The target is a PqqD family protein from Bacillota: MTINRKDNIVCRKIHGSYFLIDISDNYSGDKCSLYEVNQTGMFIWNNIDGNKTIFDLSQLLKDAIIDDIDIEILHNDVSEFVSTLIQKNFLEV

The starting binder is a nanobody, numbered sequentially along its chain: QVQLVESGGGLVQAGGSLRLSCAASGFTVSDYFIAWYRQAPGKEREWVAAILALTGKPKYADSVKGRFTISRDNAKNTVYLQMNSLKPEDTAVYYCYVKIGEKYWGQGTQVTVSA

The predicted pose of the binder on its target:
Amino acid sequence: MTINRKDNIVCRKIHGSYFLIDISDNYSGDKCSLYEVNQTGMFIWNNIDGNKTIFDLSQLLKDAIIDDIDIEILHNDVSEFVSTLIQKNFLEV
Amino acid sequence: QVQLVESGGGLVQAGGSLRLSCAASGFTVSDYFIAWYRQAPGKEREWVAAILALTGKPKYADSVKGRFTISRDNAKNTVYLQMNSLKPEDTAVYYCYVKIGEKYWGQGTQVTVSA
């Protein structure tokens, strides 16, 4: 199963923190959906391109950050993060 | 410069408790995977616990589940390992670990659990 970013989601750095922002709601003055991400979260977001599975993202994370930890643990971390992004309507499946 | 400094080790009797601290500088502890490892004499270094960078959830090796608790205080940029119900087999040098391009280890803190 592959996942893709929705077109209306932008990433902005604000005062040293990164945010994913749904800009589709700005026209009426309604509050934007904001979701703060850390360096690792931004790494995952930037690698979601419509062609990667959660396992592919987990392999990328393992290679980039922690090579001694069980891939299953990283897969669970990535899966929960992706589930959160889906719940916030930032991703499409 | 990335630096990790462990403290809180010592001698304790079986069944006792210790709290280890890992004071971090040069990076923000909430941005990265931070883990505790340990190495007993004559054994390979083994993973003990980690805080997952994406969710912030703790994970533990099977040998310490239910007895050890990893936590962090982001305001102090410090990670803790609360060790309860200690056993002689928990005797080891405990190391704090992070990978930020390169791997970084603390100096280690000795934990000795007597029968």
């Amino acid at each position: 199963m592959t996942i893709n970013r929705k077109d209306n989601i932008v990433c902005r750095k604000i005062h040293g923190s990164y945010f994913l922002i749904d800009i589709s709601d700005n026209y009426s003055g309604d509050k934007c959906s904001l979701y703060e991400v850390n360096q690792t979260g931004m790494f995952i977001w930037n690698n979601i391109d419509g062609n990667k599975t959660i396992f592919d993202l987990s392999q990328l994370l393992k290679d980039a950050i922690i090579d001694d930890i069980d891939i299953e643990i990283l897969h669970n971390d990535v899966s929960e993060f992706v589930s959160t992004l889906i719940q916030k309507n930032f991703l499409e499946v | 410069q990335v630096q990790l400094v462990e403290s809180g080790g010592g001698l304790v009797q079986a069944g006792g408790s210790l709290r280890l601290s890992c004071a971090a500088s040069g990076f923000t502890v909430s941005d990265y995977f931070i883990a505790w490892y340990r190495q007993a004499p004559g054994k390979e270094r083994e993973w003990v616990a980690a805080i997952l960078a994406l969710t912030g959830k703790p994970k533990y090796a099977d040998s310490v589940k239910g007895r050890f608790t990893i936590s962090r205080d982001n305001a102090k940029n410090t990670v803790y390992l609360q060790m309860n119900s200690l056993k002689p087999e928990d005797t080891a040098v405990y190391y704090c670990y992070v990978k930020i391009g390169e791997k970084y280890w603390g100096q280690g803190t000795q934990v000795t659990v007597s029968a």

All structures and binding changes described here are computational predictions, not experimental observations.

## Variant 1

Would replacing binder Asp31 with Lys be predicted to mature affinity? No, it is expected to erode it.

In CDR1 of the parent sequence, Asp31 rests against target Gln39 and makes a backbone hydrogen bond with target Thr40. The variant cannot be placed reliably on the target, so the cause is uncertain, though a longer, positive side chain may unsettle this loop.

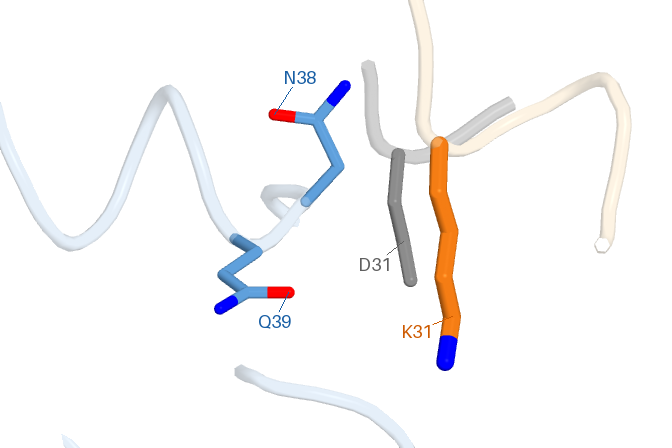
Asp31 to Lys near target Asn38 and Gln39, with the old side chain gray, the new one orange and target residues blue. Here and below, any dashes link polar atoms that lie close in one sampled model; only those that persist from model to model count as bonds in the text.

## Variant 2

Does Lys57 to Ser leave the nanobody binding better or worse than the parent sequence? Worse, by prediction.

Lys57 in CDR2 lies against target Glu80 and forms a salt bridge with it. No dependable binding arrangement emerges with serine, which may be too short to reach this acidic part of the helix.

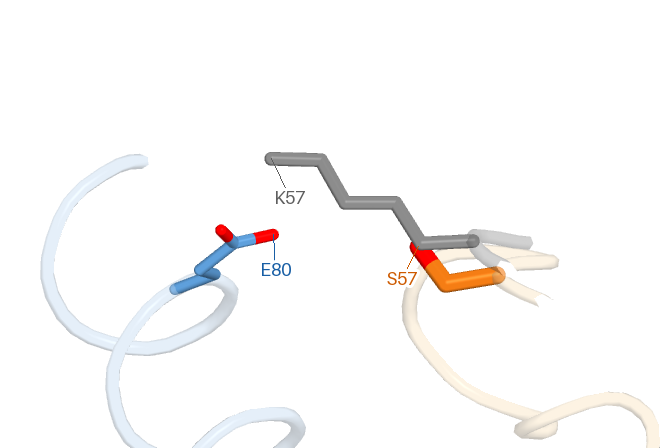
Lys57 to Ser beside target Glu80.

## Variant 3

Is predicted binding worse or better with Ala50 to Pro in the binder? Worse.

Ala50 in CDR2 only grazes target Ile69, so there is little direct contact to lose. The variant's placement is uncertain, but proline restricts the backbone and lacks an amide hydrogen, which could distort the strand supporting CDR2.

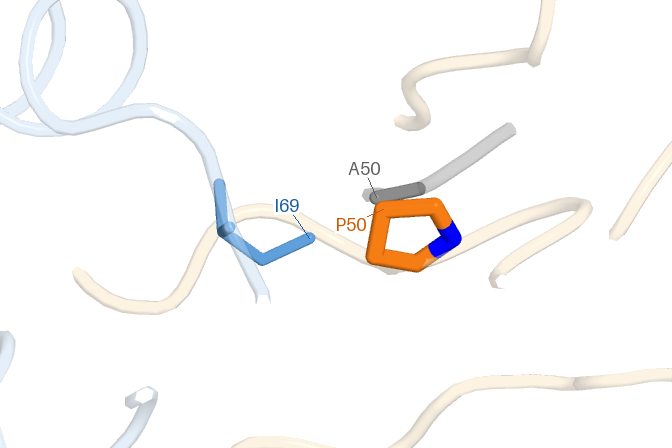
Ala50 to Pro beside target Ile69.

## Variant 4

Is binding expected to be better after Lys57 to Pro in the binder, or not? It is not; it is worse.

The replacement removes the CDR2 side chain that pairs with target Glu80, and the complex is no longer modelled with confidence. Proline offers no polar side chain in return and may also bend the loop.

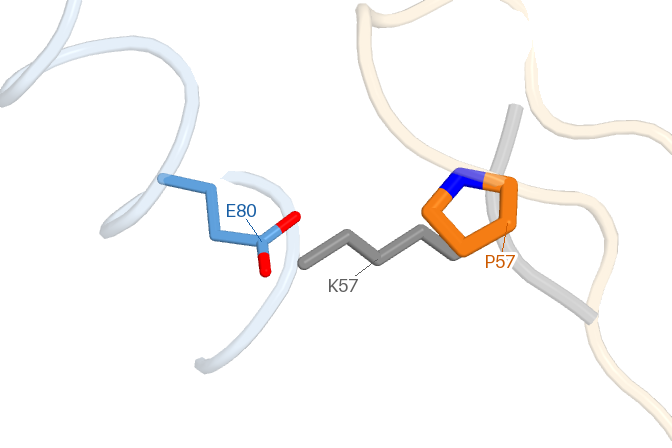
Lys57 to Pro beside target Glu80.

## Variant 5

Would Leu54 to Gly in the binder count as an affinity-maturing change? No, predicted affinity falls.

Leu54 in CDR2 nestles among target Thr40, Ile44, Asp77, Val78 and Phe81, and makes a backbone hydrogen bond with Asp77. The variant has no well-defined position on the target. Glycine would presumably leave this largely hydrophobic pocket empty and loosen the loop.

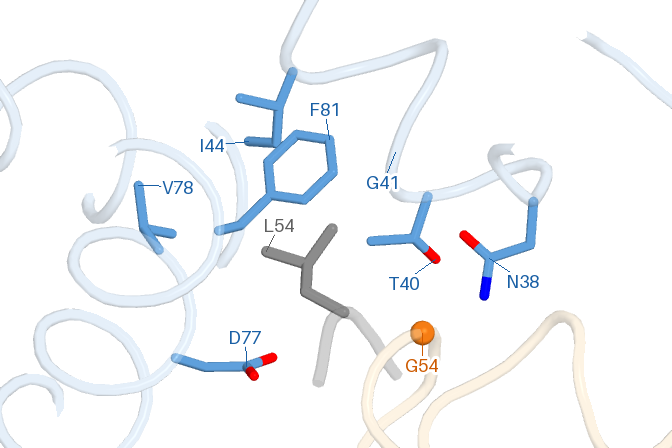
Leu54 to Gly, laid onto the parent's pose, among target Thr40, Ile44, Asp77, Val78 and Phe81.

## Variant 6

Do Asp31 to Asn and Lys99 to Glu together leave the nanobody binding better or worse than the parent sequence? Worse, as modelled.

Binder Asp31 contacts target Gln39 and Thr40, while Lys99 in CDR3 leans on target Ile65 and forms a salt bridge with target Asp67. The new contacts cannot be trusted. Glutamate might be repelled by this acidic target loop, but the two replacements' effects cannot be separated.

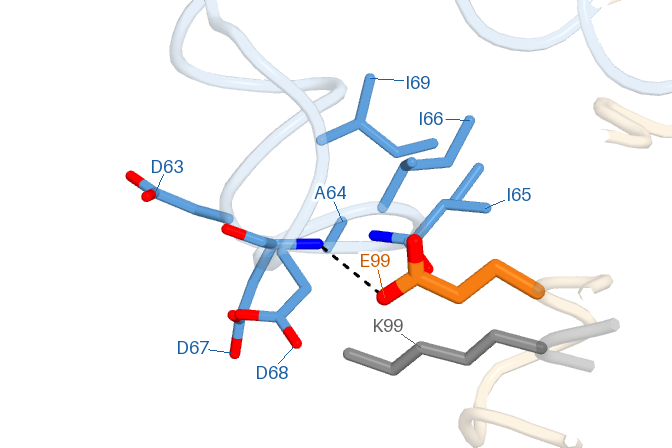
Lys99 to Glu beside the target stretch from Asp63 to Ile69.

## Variant 7

Is computed binding worse or better with Leu52 to Tyr in the binder? Worse.

Leu52 in CDR2 sits against Ile73 and Asp77 on a target helix. Tyrosine yields no convincing complex, perhaps because its large, rigid ring does not fit where the smaller aliphatic side chain does.

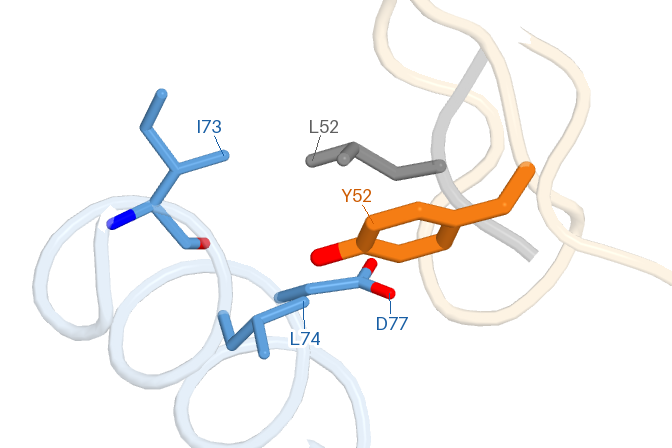
Leu52 to Tyr, laid onto the parent's pose, near target Ile73, Leu74 and Asp77.

## Variant 8

Is predicted binding better after Lys103 to Tyr in the binder, or not? No, it is worse, and the starting design remains the parent sequence.

Lys103 in CDR3 forms salt bridges with target Asp67 and Asp68. Neutral tyrosine cannot pair with those charges in the same way, a plausible explanation, although the variant's contacts are unresolved.

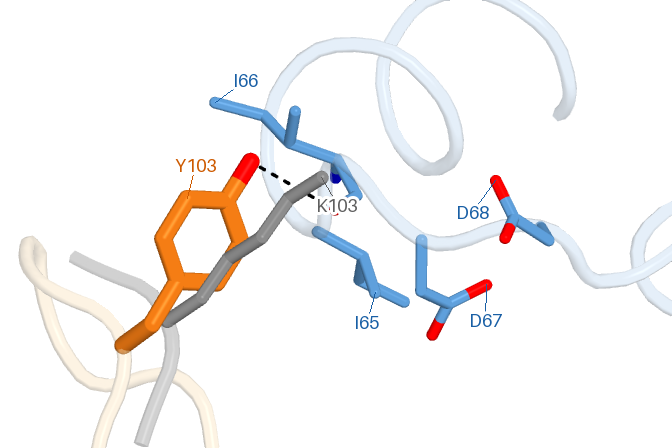
Lys103 to Tyr near target Ile65, Ile66, Asp67 and Asp68.

## Variant 9

Would Phe33 to Thr in the binder be considered affinity-maturing? Yes, predicted affinity rises, and this variant becomes the parent sequence.

Phe33 in CDR1 touches target Ile65 and Ile66, whereas threonine keeps only Ile65. Nearby, binder Asp31 gains hydrogen bonds to the backbone of target Gln39 and Thr40. Binder Leu52 loses contact with target Ile73, and binder Leu54 loses its backbone hydrogen bond with target Asp77. The smaller side chain may let CDR1 settle more comfortably, outweighing these losses.

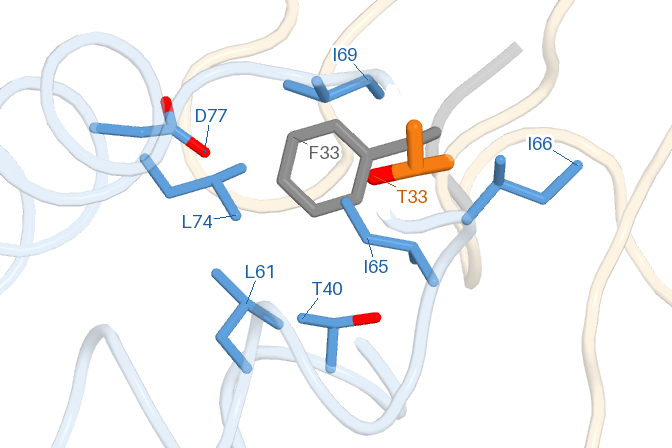
Phe33 to Thr with target residues including Thr40, Ile65 and Ile66.

## Variant 10

Does Lys59 to Arg leave the nanobody binding better or worse than the parent sequence? Worse, according to the prediction.

At this CDR2 position, arginine keeps lysine's contact with target Ile73 and adds a salt bridge with target Asp77, while binder Leu52 reaches target Leu74. However, binder Asp31 loses its hydrogen bonds to the backbone of target Gln39 and Thr40, and binder Lys57 no longer rests against target Glu80. The new salt bridge apparently does not repay these costs.

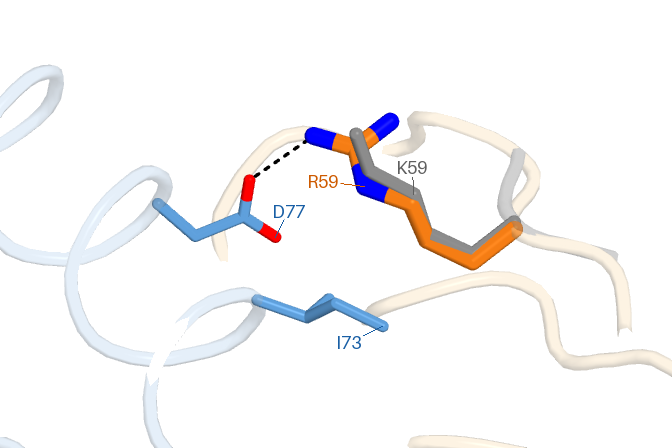
Lys59 to Arg beside target Ile73 and Asp77.

## Variant 11

Is modelled binding worse or better with Leu54 to His in the binder? Far worse.

Leucine fills the pocket lined by target Thr40, Ile44, Asp77, Val78 and Phe81, and with histidine no reliable fit is found. Taken with the glycine result, this suggests that the pocket needs nonpolar bulk, which a flat, polar ring supplies poorly.

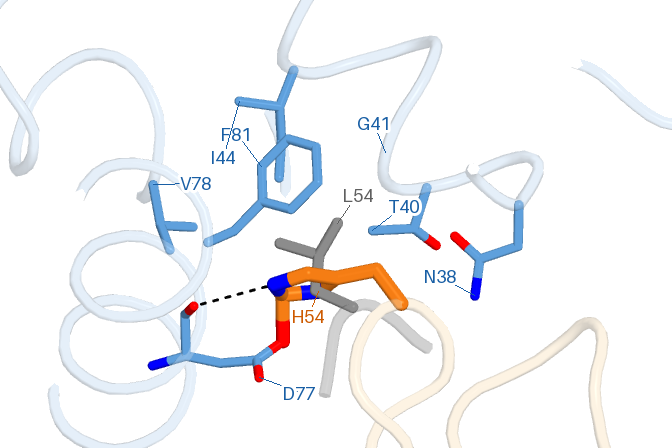
Leu54 to His among target Thr40, Ile44, Asp77, Val78 and Phe81.

## Variant 12

Is binding predicted to be better after Leu52 to Val in the binder, or not? No, it comes out worse.

Valine touches target Leu74 but gives up leucine's contact with target Asp77. Binder Tyr32 gains a hydrogen bond to target Gln39, and binder Lys59 a salt bridge with Asp77. Meanwhile, binder Ser30 loses its backbone hydrogen bond with target Asn38, and binder Asp31 loses its hold on Gln39. Valine may be too short to cover this patch of helix, though such mixed changes leave the cause open.

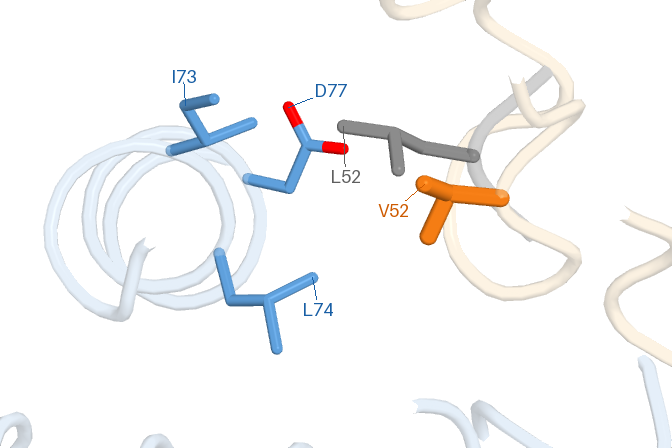
Leu52 to Val near target Ile73, Leu74 and Asp77.

## Variant 13

Would Leu52 to Ile together with Lys59 to Arg mature the binder's affinity? Yes, computed affinity improves, and both replacements enter the parent sequence.

Binder Ile52 keeps the contact with target Asp77 and adds target Leu74. Binder Arg59 stays against target Ile73 and adds a salt bridge with Asp77. CDR1 shifts as it does with valine: Tyr32 bonds to target Gln39, while Ser30 lets go of target Asn38 and Asp31 of Gln39.

Since Arg59 alone is predicted to weaken binding, isoleucine makes the difference in its presence, perhaps by fitting the helix more fully. Whether isoleucine would help without arginine is untested.

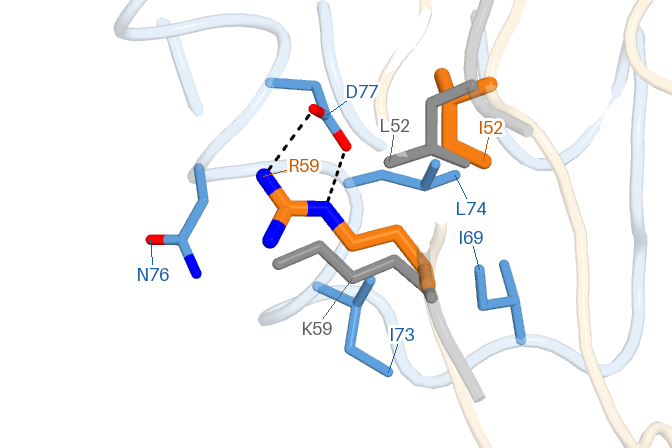
Leu52 to Ile and Lys59 to Arg near target Ile73, Leu74 and Asp77.

## Variant 14

Do Lys99 to Leu and Lys103 to Asn leave the nanobody binding better or worse than the parent sequence? Far worse, by prediction.

In the current parent sequence, Lys99 hydrogen-bonds to the backbone of target Asp63 and lies along target Ala64 and Ile65; leucine keeps only the packing. Binder Lys103 pairs with target Asp67, whereas asparagine makes no lasting contact. Binder Ala35 gains contact with target Ile66, but binder Trp47 leaves target Ile73, and binder Tyr97 loses its bond to the Ile65 backbone.

Stripping positive charge from CDR3 beside an acidic loop is a likely cause, although neither replacement can be blamed individually.

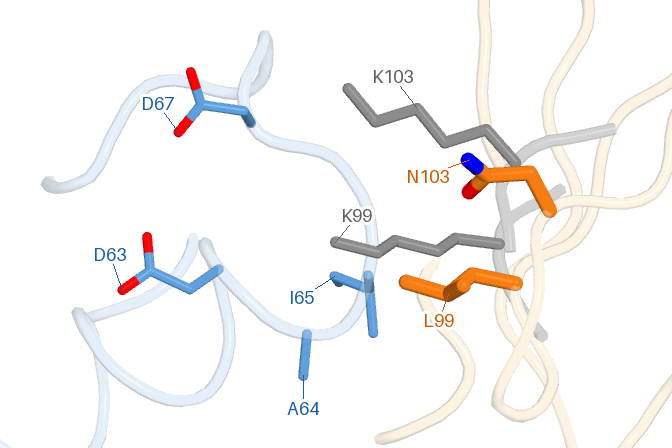
Lys99 to Leu and Lys103 to Asn near target Asp63, Ala64, Ile65 and Asp67.

## Variant 15

Is predicted binding worse or better with Lys57 to Asn in the binder? Better, and the replacement is carried forward.

The salt bridge with target Glu80 gives way to hydrogen bonds with both target Asp77 and Glu80. Binder Thr55 also settles against Glu80, while binder Leu54 loses contact with Asp77. Positive charge thus seems dispensable here. Asparagine's amide may offer reach and bonding geometry that serine and proline lack, though those were tried in an earlier parent sequence.

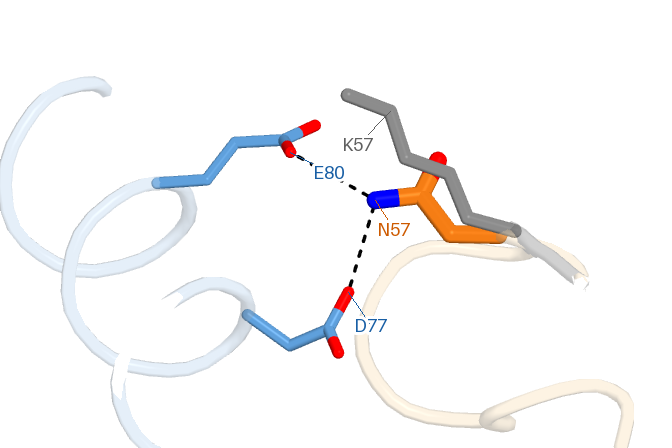
Lys57 to Asn beside target Asp77 and Glu80.

## Variant 16

Is binding expected to be better after Arg59 to Ile in the binder, or not? No, it is far worse, and arginine stays.

Isoleucine keeps the contact with target Ile73 and adds target Ile69, but forfeits the salt bridge with target Asp77. Binder Ser30 and Asp31 regain contacts along target Asn38 to Thr40, while binder Tyr32 loses its bond to target Gln39 and framework Trp47 parts from Ile73. Added hydrophobic contact seems a poor substitute for the charge pair.

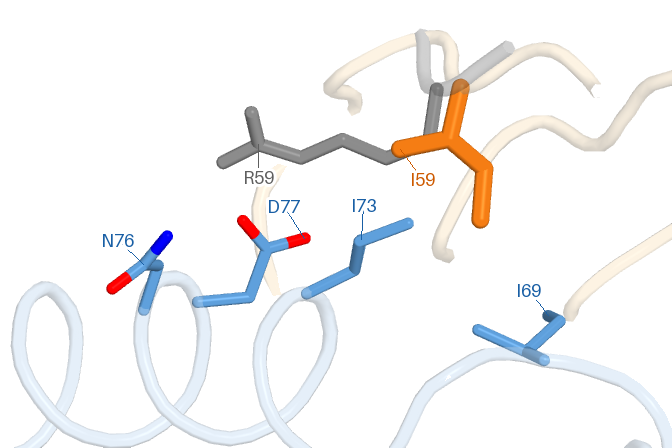
Arg59 to Ile near target Ile69, Ile73, Asn76 and Asp77.

## What the predictions favor

The best design is variant 15, which carries Phe33 to Thr, Leu52 to Ile, Lys57 to Asn and Lys59 to Arg. It is predicted to bind far better than the starting nanobody, and its interface is modelled with confidence.

Its sequence is: QVQLVESGGGLVQAGGSLRLSCAASGFTVSDYTIAWYRQAPGKEREWVAAIIALTGNPRYADSVKGRFTISRDNAKNTVYLQMNSLKPEDTAVYYCYVKIGEKYWGQGTQVTVSA

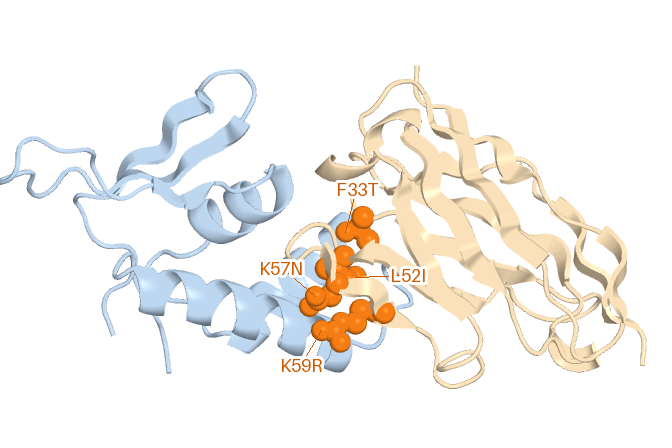
The final complex, with the target pale blue, the binder pale orange and side chains that differ from the start as orange spheres.

CDR2 carries much of the interface against the target's helices. The predictions favor leucine at binder position 54, in the pocket formed by target Thr40, Ile44, Val78 and Phe81. They also favor binder Ile52 together with Arg59, which between them engage target Ile73, Leu74 and Asp77. Neutral hydrogen-bonding side chains, binder Thr55 and Asn57, suit target Asp77 and Glu80.

In CDR1, a small threonine is preferred to phenylalanine at position 33, beside target Ile65 and Ile66. In CDR3, the predictions favor keeping Lys99 and Lys103 facing the acidic target stretch from Asp63 to Asp68. Binder Tyr32, Tyr37, Trp47, Ala53 and Tyr97 also contact the target, but alternatives there are untested.

In the binder, the predictions argue against glycine or histidine at 54, tyrosine or valine at 52, proline at 50 or 57, serine at 57 and lysine at 31. They also disfavor giving up the positive charge at position 59 or in CDR3.